# Substitutions in an antibody Fv against a bacterial VOC family protein

The target was a bacterial VOC family protein: MTSSLRHLSAISLFVEDVAVAKRFYQNVFGAETIFEDEVSAALRFDNFILNLLHVGSAGEIIEPDQPGARNAGSRFQLSVWIDDVDAVCARLAEHGVTLLAGPKDRPWGKRTANFVDPAGHSWEVAQVIATAQN

The starting antibody Fv, numbered sequentially along each chain, was: VH: EVQLLESGGGLVQPGGSLRLSCAASGFTLEDNIISWVRQAPGKGLEWVSAIHDLIPGDYYADSVKGRFTISRDNSKNTLYLQMNSLRAEDTAVYYCARHVYIGDRRDTLWGRGTLVTVSS VL: QSVLTQPPSVSAAPGQKVTISCSGSSSNYHLASVSWYQQLPGTAPKLLIYDSKKRPSGIPDRFSGSKSGTSATLGITGLQTGDEADYYCGTFHFLSLKMVFGGGTKLTVL

Folding the sequences together gives this model.
Amino acid sequence: MTSSLRHLSAISLFVEDVAVAKRFYQNVFGAETIFEDEVSAALRFDNFILNLLHVGSAGEIIEPDQPGARNAGSRFQLSVWIDDVDAVCARLAEHGVTLLAGPKDRPWGKRTANFVDPAGHSWEVAQVIATAQN
Amino acid sequence: EVQLLESGGGLVQPGGSLRLSCAASGFTLEDNIISWVRQAPGKGLEWVSAIHDLIPGDYYADSVKGRFTISRDNSKNTLYLQMNSLRAEDTAVYYCARHVYIGDRRDTLWGRGTLVTVSS
Amino acid sequence: QSVLTQPPSVSAAPGQKVTISCSGSSSNYHLASVSWYQQLPGTAPKLLIYDSKKRPSGIPDRFSGSKSGTSATLGITGLQTGDEADYYCGTFHFLSLKMVFGGGTKLTVL
């Protein structure tokens, strides 16, 4: 068992349709399904487990809080940093992913694009870019 | 053929210790959900403990926490349950089980069980 | 501490139908995915139903499952004397690896 609070083991995303969300992460991210049942699917990422949990079952794990409504807007964004954001965006388009913004160069030294999963969770793909100095 | 075979049960006094083994054949324990489930004589099934490579930590029923330790040796393809500070209420047949929870390949493979008797 | 409640016993004649209930005790949430297990005398349990209503390969369609709100039901039609067994409902939570079983129901075929 890890004793570090700086080591993230799992991320639970609350979704209205587990099967649709699972297929999105399988197809778009190439994530392997390691568990599924009627209300959830767990997918393997290199460094954490993505737990897709039906929103009707979310209350038990966040009590006494409630899951946010789908239209409440974004409160977090997940990011992957990659070598070639333009190539990744081309592959995202092949899987039917519509970018909300980018790819474009940002003033903080990255080229980024962002999109949402089927349940509205925000993702960013980003590439470190060289910028001229002085 | 895919099998689980439990061993190491027997008669032990209260306060004693016992180590159960569950040998897997026909598949590897790696990347599988493997559990211990027990059944006291004339009683129902009770989950005891489980392990999975990707879920950090070991998981135990409250009734055995602090006394039992689950472990595995992947080189021997064997799951273990170390049972310490045994009590009369730990008397049961102990099963190991492999659970598959992916797509249409749902299956629960059970061993034949090994009897633990805790008695003076 | 989750508890699944089943009747301790049910009975019916050969050819008839029985149902076995399984209910959560104190949760404000719907039951998650429910499995059903058959344990014939002197044997290890066998999976009959997963995801509340689905049958693994090899399980005849006279076994059925359903779920509504906080309860689940195993149905067995066309009862045979070989169906005489103990039946358990159960749930599984992946991130804690925890299983919870009902207390079991003894089916007698008269």

Every structure here, and every gain, loss or lack of change, was estimated by computation rather than measured.

## Heavy G103D and light F94Y

The first variant combined heavy G103D with light F94Y. The glycine, in CDR-H3, had hydrogen-bonded through its backbone to target E36, while the phenylalanine, in CDR-L3, lay against target I34, F35 and A42.

The pair ranked far worse than the starting design, which remained the working design. No reliable complex emerged. An aspartate beside E36 may have been repelled, or the tyrosine hydroxyl may have suited the nonpolar patch poorly.

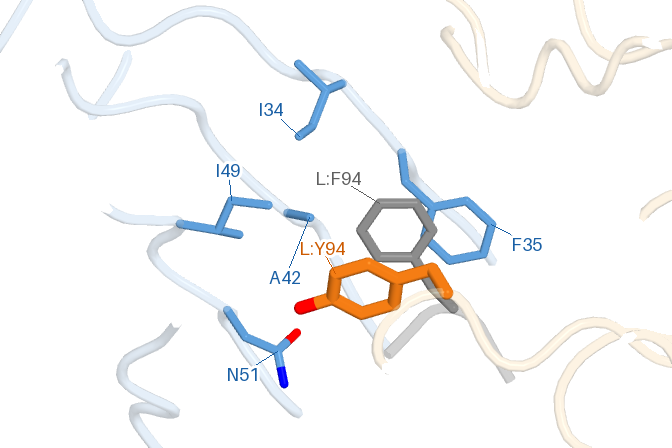
Light F94Y, with the old side chain gray, the new one orange, and target I34, F35, A42, I49 and N51 blue. Each close-up shows one of several predicted models, with close polar atoms joined by dashes; the text goes by what most predictions agree on, which may be fewer bonds.

## Light Y29T/S33N

Light Y29T/S33N changed CDR-L1, where Y29 had rested on target E60, and S33 on target D37 and E38.

The calculation strongly disfavored this variant and could not place it with confidence. Threonine may have fallen short of the surface the ring had reached, and asparagine may have crowded the serine's site.

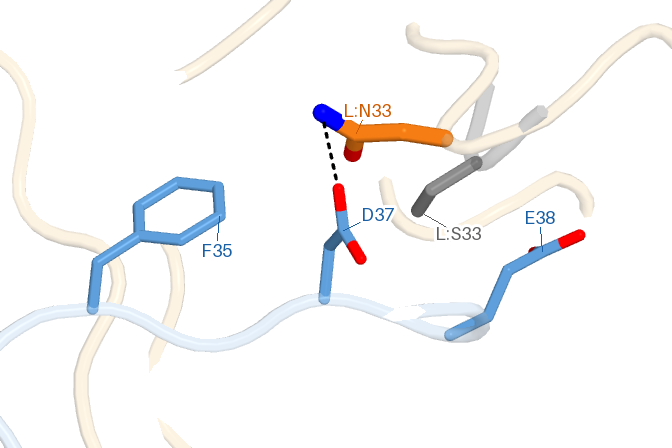
Light S33N beside target F35, D37 and E38.

## Heavy L54I and light L95V

Next came heavy L54I with light L95V. The heavy leucine, in CDR-H2, had contacted target I34 and R44, and the light one target A10 and N51.

Predicted binding weakened greatly, and the binding geometry became uncertain. Both replacements were still hydrophobic but branched closer to the backbone, so a change of shape at either site could have spoiled the fit.

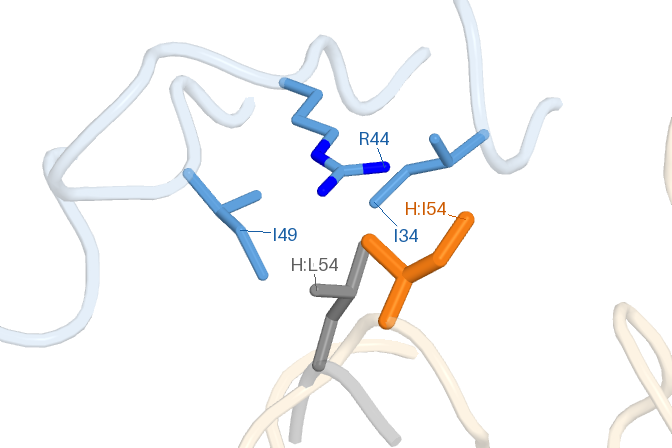
Heavy L54I with target I34, R44 and I49.

## Heavy I102V and light S33N

Heavy I102V shortened a side chain that had leaned on target I34, while light S33N again replaced the serine against target D37 and E38.

This variant ranked worse, and the working design stayed as it was. There was no dependable structure to inspect. Light S33N had now appeared in two losses, which cast suspicion on it without isolating its effect.

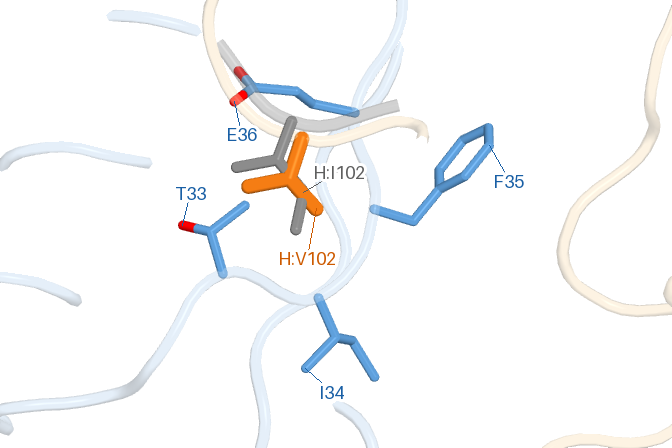
Heavy I102V alongside target T33, I34, F35 and E36.

## Heavy G57W and light F92V

Heavy G57W put a large ring where glycine had only grazed target M1, and light F92V removed a ring that had pressed against target F35.

The combination was heavily disfavored, with no trustworthy placement. Valine may have left F35 poorly covered, or tryptophan may have distorted CDR-H2.

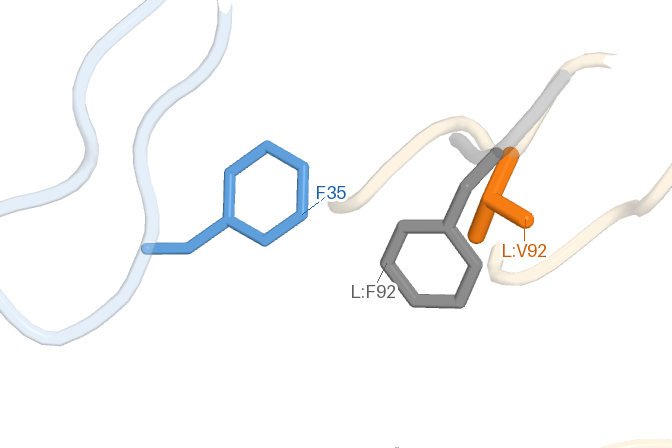
Light F92V next to target F35.

## Light S33Q/F92Y

Light S33Q/F92Y lengthened the residue beside target D37 and E38 and added a hydroxyl to the ring on target F35.

It ranked far below the working design, and its contacts could not be assigned. Keeping an aromatic ring at light 92 was not enough in this pairing, perhaps because the glutamine or the hydroxyl lacked room.

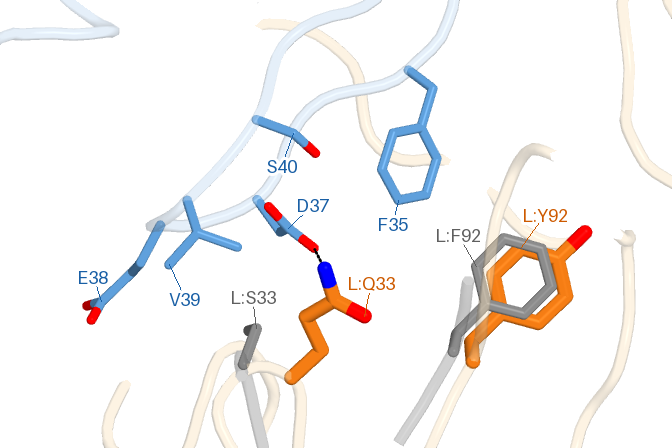
Light S33Q/F92Y with target F35, D37, E38, V39 and S40.

## Light F94Y/L95Y

Light F94Y/L95Y placed neighboring tyrosines in CDR-L3. F94 had covered target I34, F35 and A42, and L95 had met target A10 and N51.

The calculation predicted much weaker binding and gave no convincing complex. Burying a hydroxyl without a partner is costly, which could explain both losses involving light F94Y, although the added bulk at light 95 was another candidate.

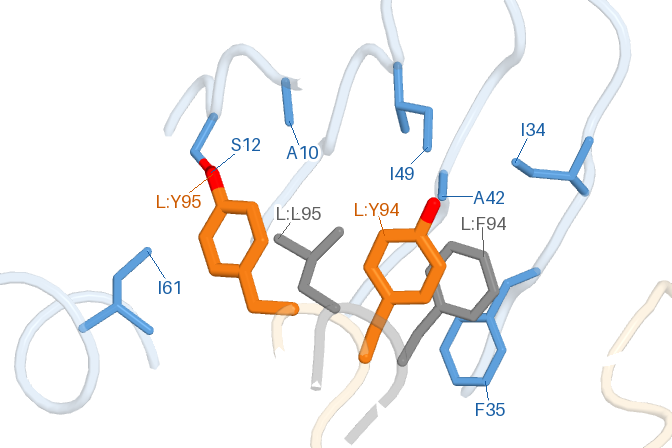
Light F94Y/L95Y among target residues including A10, I34, F35 and A42.

## Heavy Y101S and light A32R

Heavy Y101S came with light A32R. The tyrosine had lain against target F35 and shared a backbone hydrogen bond with target E36. The alanine had scarcely reached target E38 and V39.

This variant ranked better and became the working design. Heavy S101 kept the F35 contact and the backbone bond, and added a hydrogen bond to the E36 backbone. Light R32 lay against target E60, on a helix, and formed a salt bridge with it. Elsewhere, heavy I33 came against target F35, while light D51 drew close to the like charge of target E38. A small polar residue plausibly suited the exposed strand backbone, and arginine the acidic helix, but their contributions could not be separated.

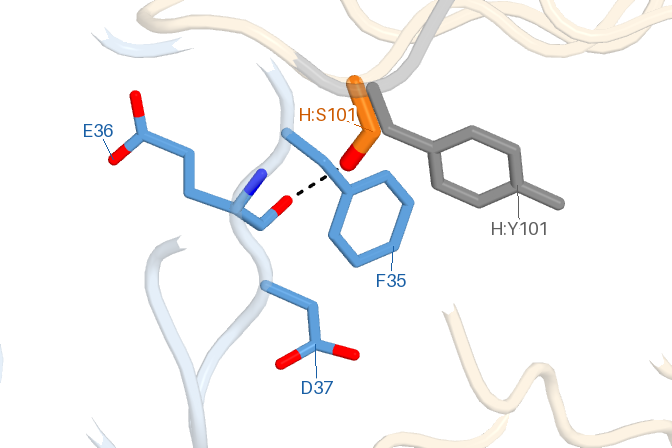
Heavy Y101S beside target F35, E36 and D37.

## Heavy L54I and light S33D

On that background, heavy L54I was paired with light S33D. The leucine had touched target I34 and R44, and the serine target D37 and E38.

The result ranked far worse and was set aside. Although its structure was unresolved, placing aspartate beside two acidic target residues suggested repulsion. The isoleucine, now present in two losses, may also have contributed.

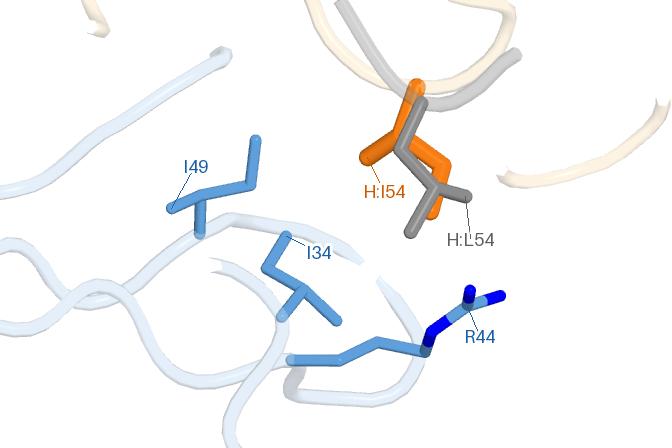
Heavy L54I near target I34, R44 and I49.

## Light S33Q/L95F

Light S33Q/L95F enlarged both the serine at target D37 and E38 and the leucine at target A10 and N51.

Modelled binding fell sharply, and no settled arrangement was found. Crowding was possible at either site, though the earlier loss with valine suggested that shape might matter as much as size at light 95.

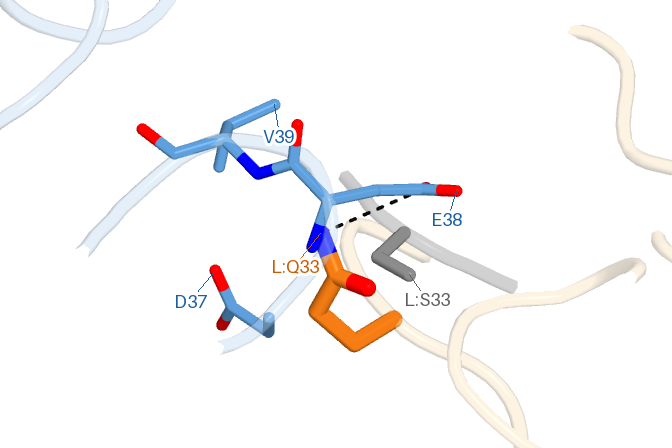
Light S33Q with target D37, E38 and V39.

## Heavy L54Y and light H93R

Heavy L54Y replaced the leucine on target I34 and R44, and light H93R replaced a histidine that had only brushed target E60 and I61.

The calculation favored the pair, and both substitutions were carried forward. Heavy Y54 preserved the leucine's contacts and added a hydrogen bond to R44, while light R93 formed a salt bridge with E60. Heavy I55 also settled against target I49, as in the starting design. Either new residue could have helped by giving a charged target side chain a polar partner.

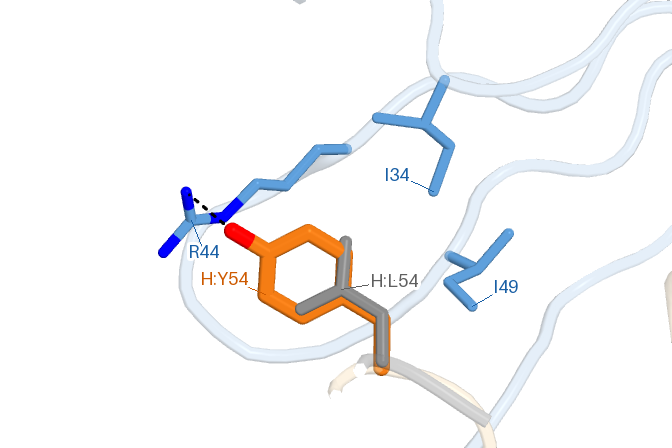
Heavy L54Y beside target I34, R44 and I49.

## Light S33A/F92R

Light S33A/F92R removed the hydroxyl near target D37 and E38 and exchanged the ring on target F35 for a charged side chain.

This variant ranked far behind the working design and yielded no credible binding mode. Arginine was probably a poor substitute for phenylalanine against F35, though the serine's hydroxyl may have mattered too.

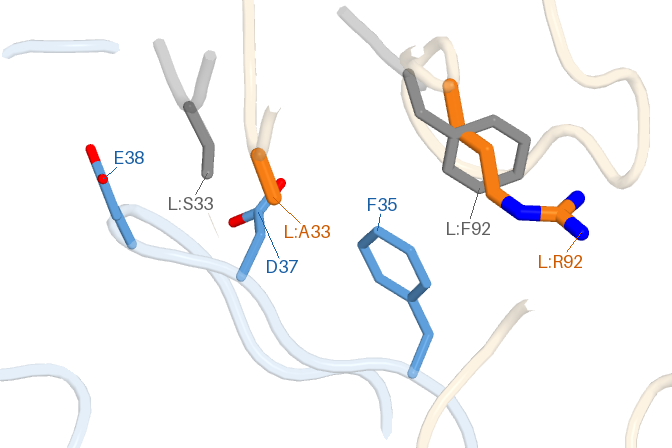
Light S33A/F92R with target F35, D37 and E38.

## Heavy S101Y/R106Y

Heavy S101Y/R106Y restored one tyrosine to CDR-H3 and introduced another. S101 had contacted target F35 and hydrogen-bonded to the backbone of target E36. R106, by this stage, only skimmed target E36 and D37.

The variant was strongly disfavored. Heavy Y101 retained the F35 contact and the bond between backbones but lost the serine's additional hydrogen bond. Heavy Y106 found no lasting contact, and light D51 no longer rested on target D37. The missing bond and the loss of positive charge near an acidic stretch were both plausible causes.

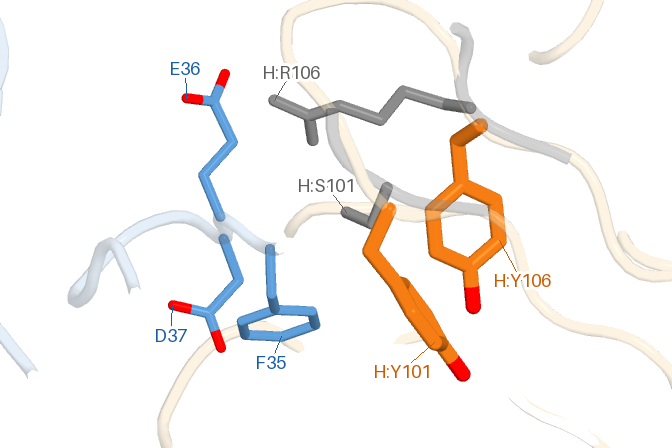
Heavy S101Y/R106Y alongside target F35, E36 and D37.

## Heavy Y54D/I102V/T108I

In heavy Y54D/I102V/T108I, the outgoing tyrosine had lain against target I34 and R44, hydrogen-bonding to the latter. I102 had touched target I34, and T108 had made no consistent target contact.

Together these substitutions were predicted to strengthen binding, and they entered the working design. Heavy D54 contacted target I34, R44 and I49 and formed a salt bridge with R44. Heavy V102 met target T33 as well as I34. Heavy H99 gained contact with target F35 and light S52 a backbone hydrogen bond to target E38, while heavy I55 slipped off target I49. Charge pairing with R44 was a likely contributor, but no variant isolated it. Heavy I108 did not steadily engage the target, so contacts explained no role for it.

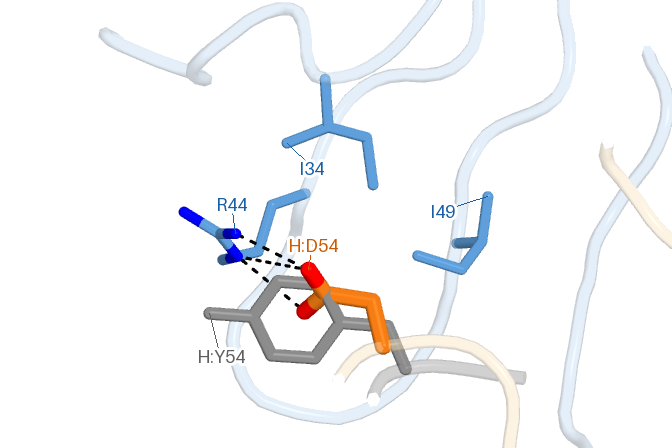
Heavy Y54D with target I34, R44 and I49.

## Heavy L54D/Y101S/I102V/T108I and light A32R/H93R

That last variant was the best overall. It ranked far better than the start, and its interface was predicted with confidence, including further salt bridges from heavy D31 to target R44 and from heavy R106 to target E36.

Its sequence was: VH: EVQLLESGGGLVQPGGSLRLSCAASGFTLEDNIISWVRQAPGKGLEWVSAIHDDIPGDYYADSVKGRFTISRDNSKNTLYLQMNSLRAEDTAVYYCARHVSVGDRRDILWGRGTLVTVSS VL: QSVLTQPPSVSAAPGQKVTISCSGSSSNYHLRSVSWYQQLPGTAPKLLIYDSKKRPSGIPDRFSGSKSGTSATLGITGLQTGDEADYYCGTFRFLSLKMVFGGGTKLTVL

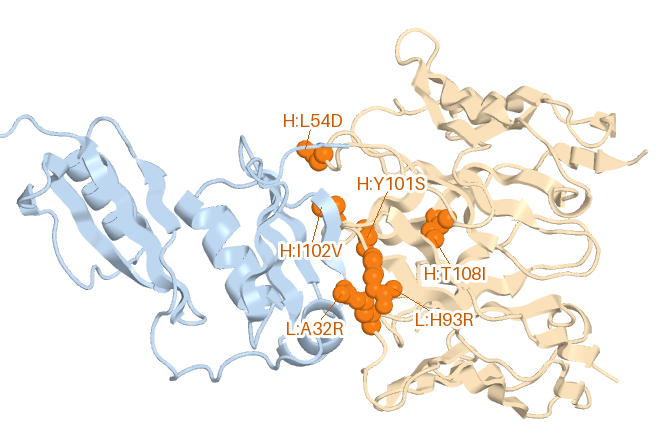
The whole final complex, with the target pale blue, the binder pale orange, and side chains that differ from the start as orange spheres.

## What the predictions favored against this target

The predictions favored nonpolar cover over the strand residues I34 and F35 of the target, supplied by light F92 and F94 and heavy I33 and V102, with light L95 on target A10 and N51. Beside that patch, they favored small residues that could hydrogen-bond to target E36, namely heavy S101 and G103.

Around this core, the better designs matched charges. Heavy D31 and D54 faced target R44, light R32 and R93 faced target E60, heavy R106 met target E36, and the framework residue light K67 met target E38.

The calculation disfavored every variant that altered light S33, F92, F94 or L95, even conservatively, along with those carrying heavy L54I, G57W, G103D or S101Y/R106Y, or light Y29T. Because substitutions always came in groups, these warnings applied to combinations. Overall, the predictions favored preserving the hydrophobic core and light S33 while giving the surrounding target charges complementary partners.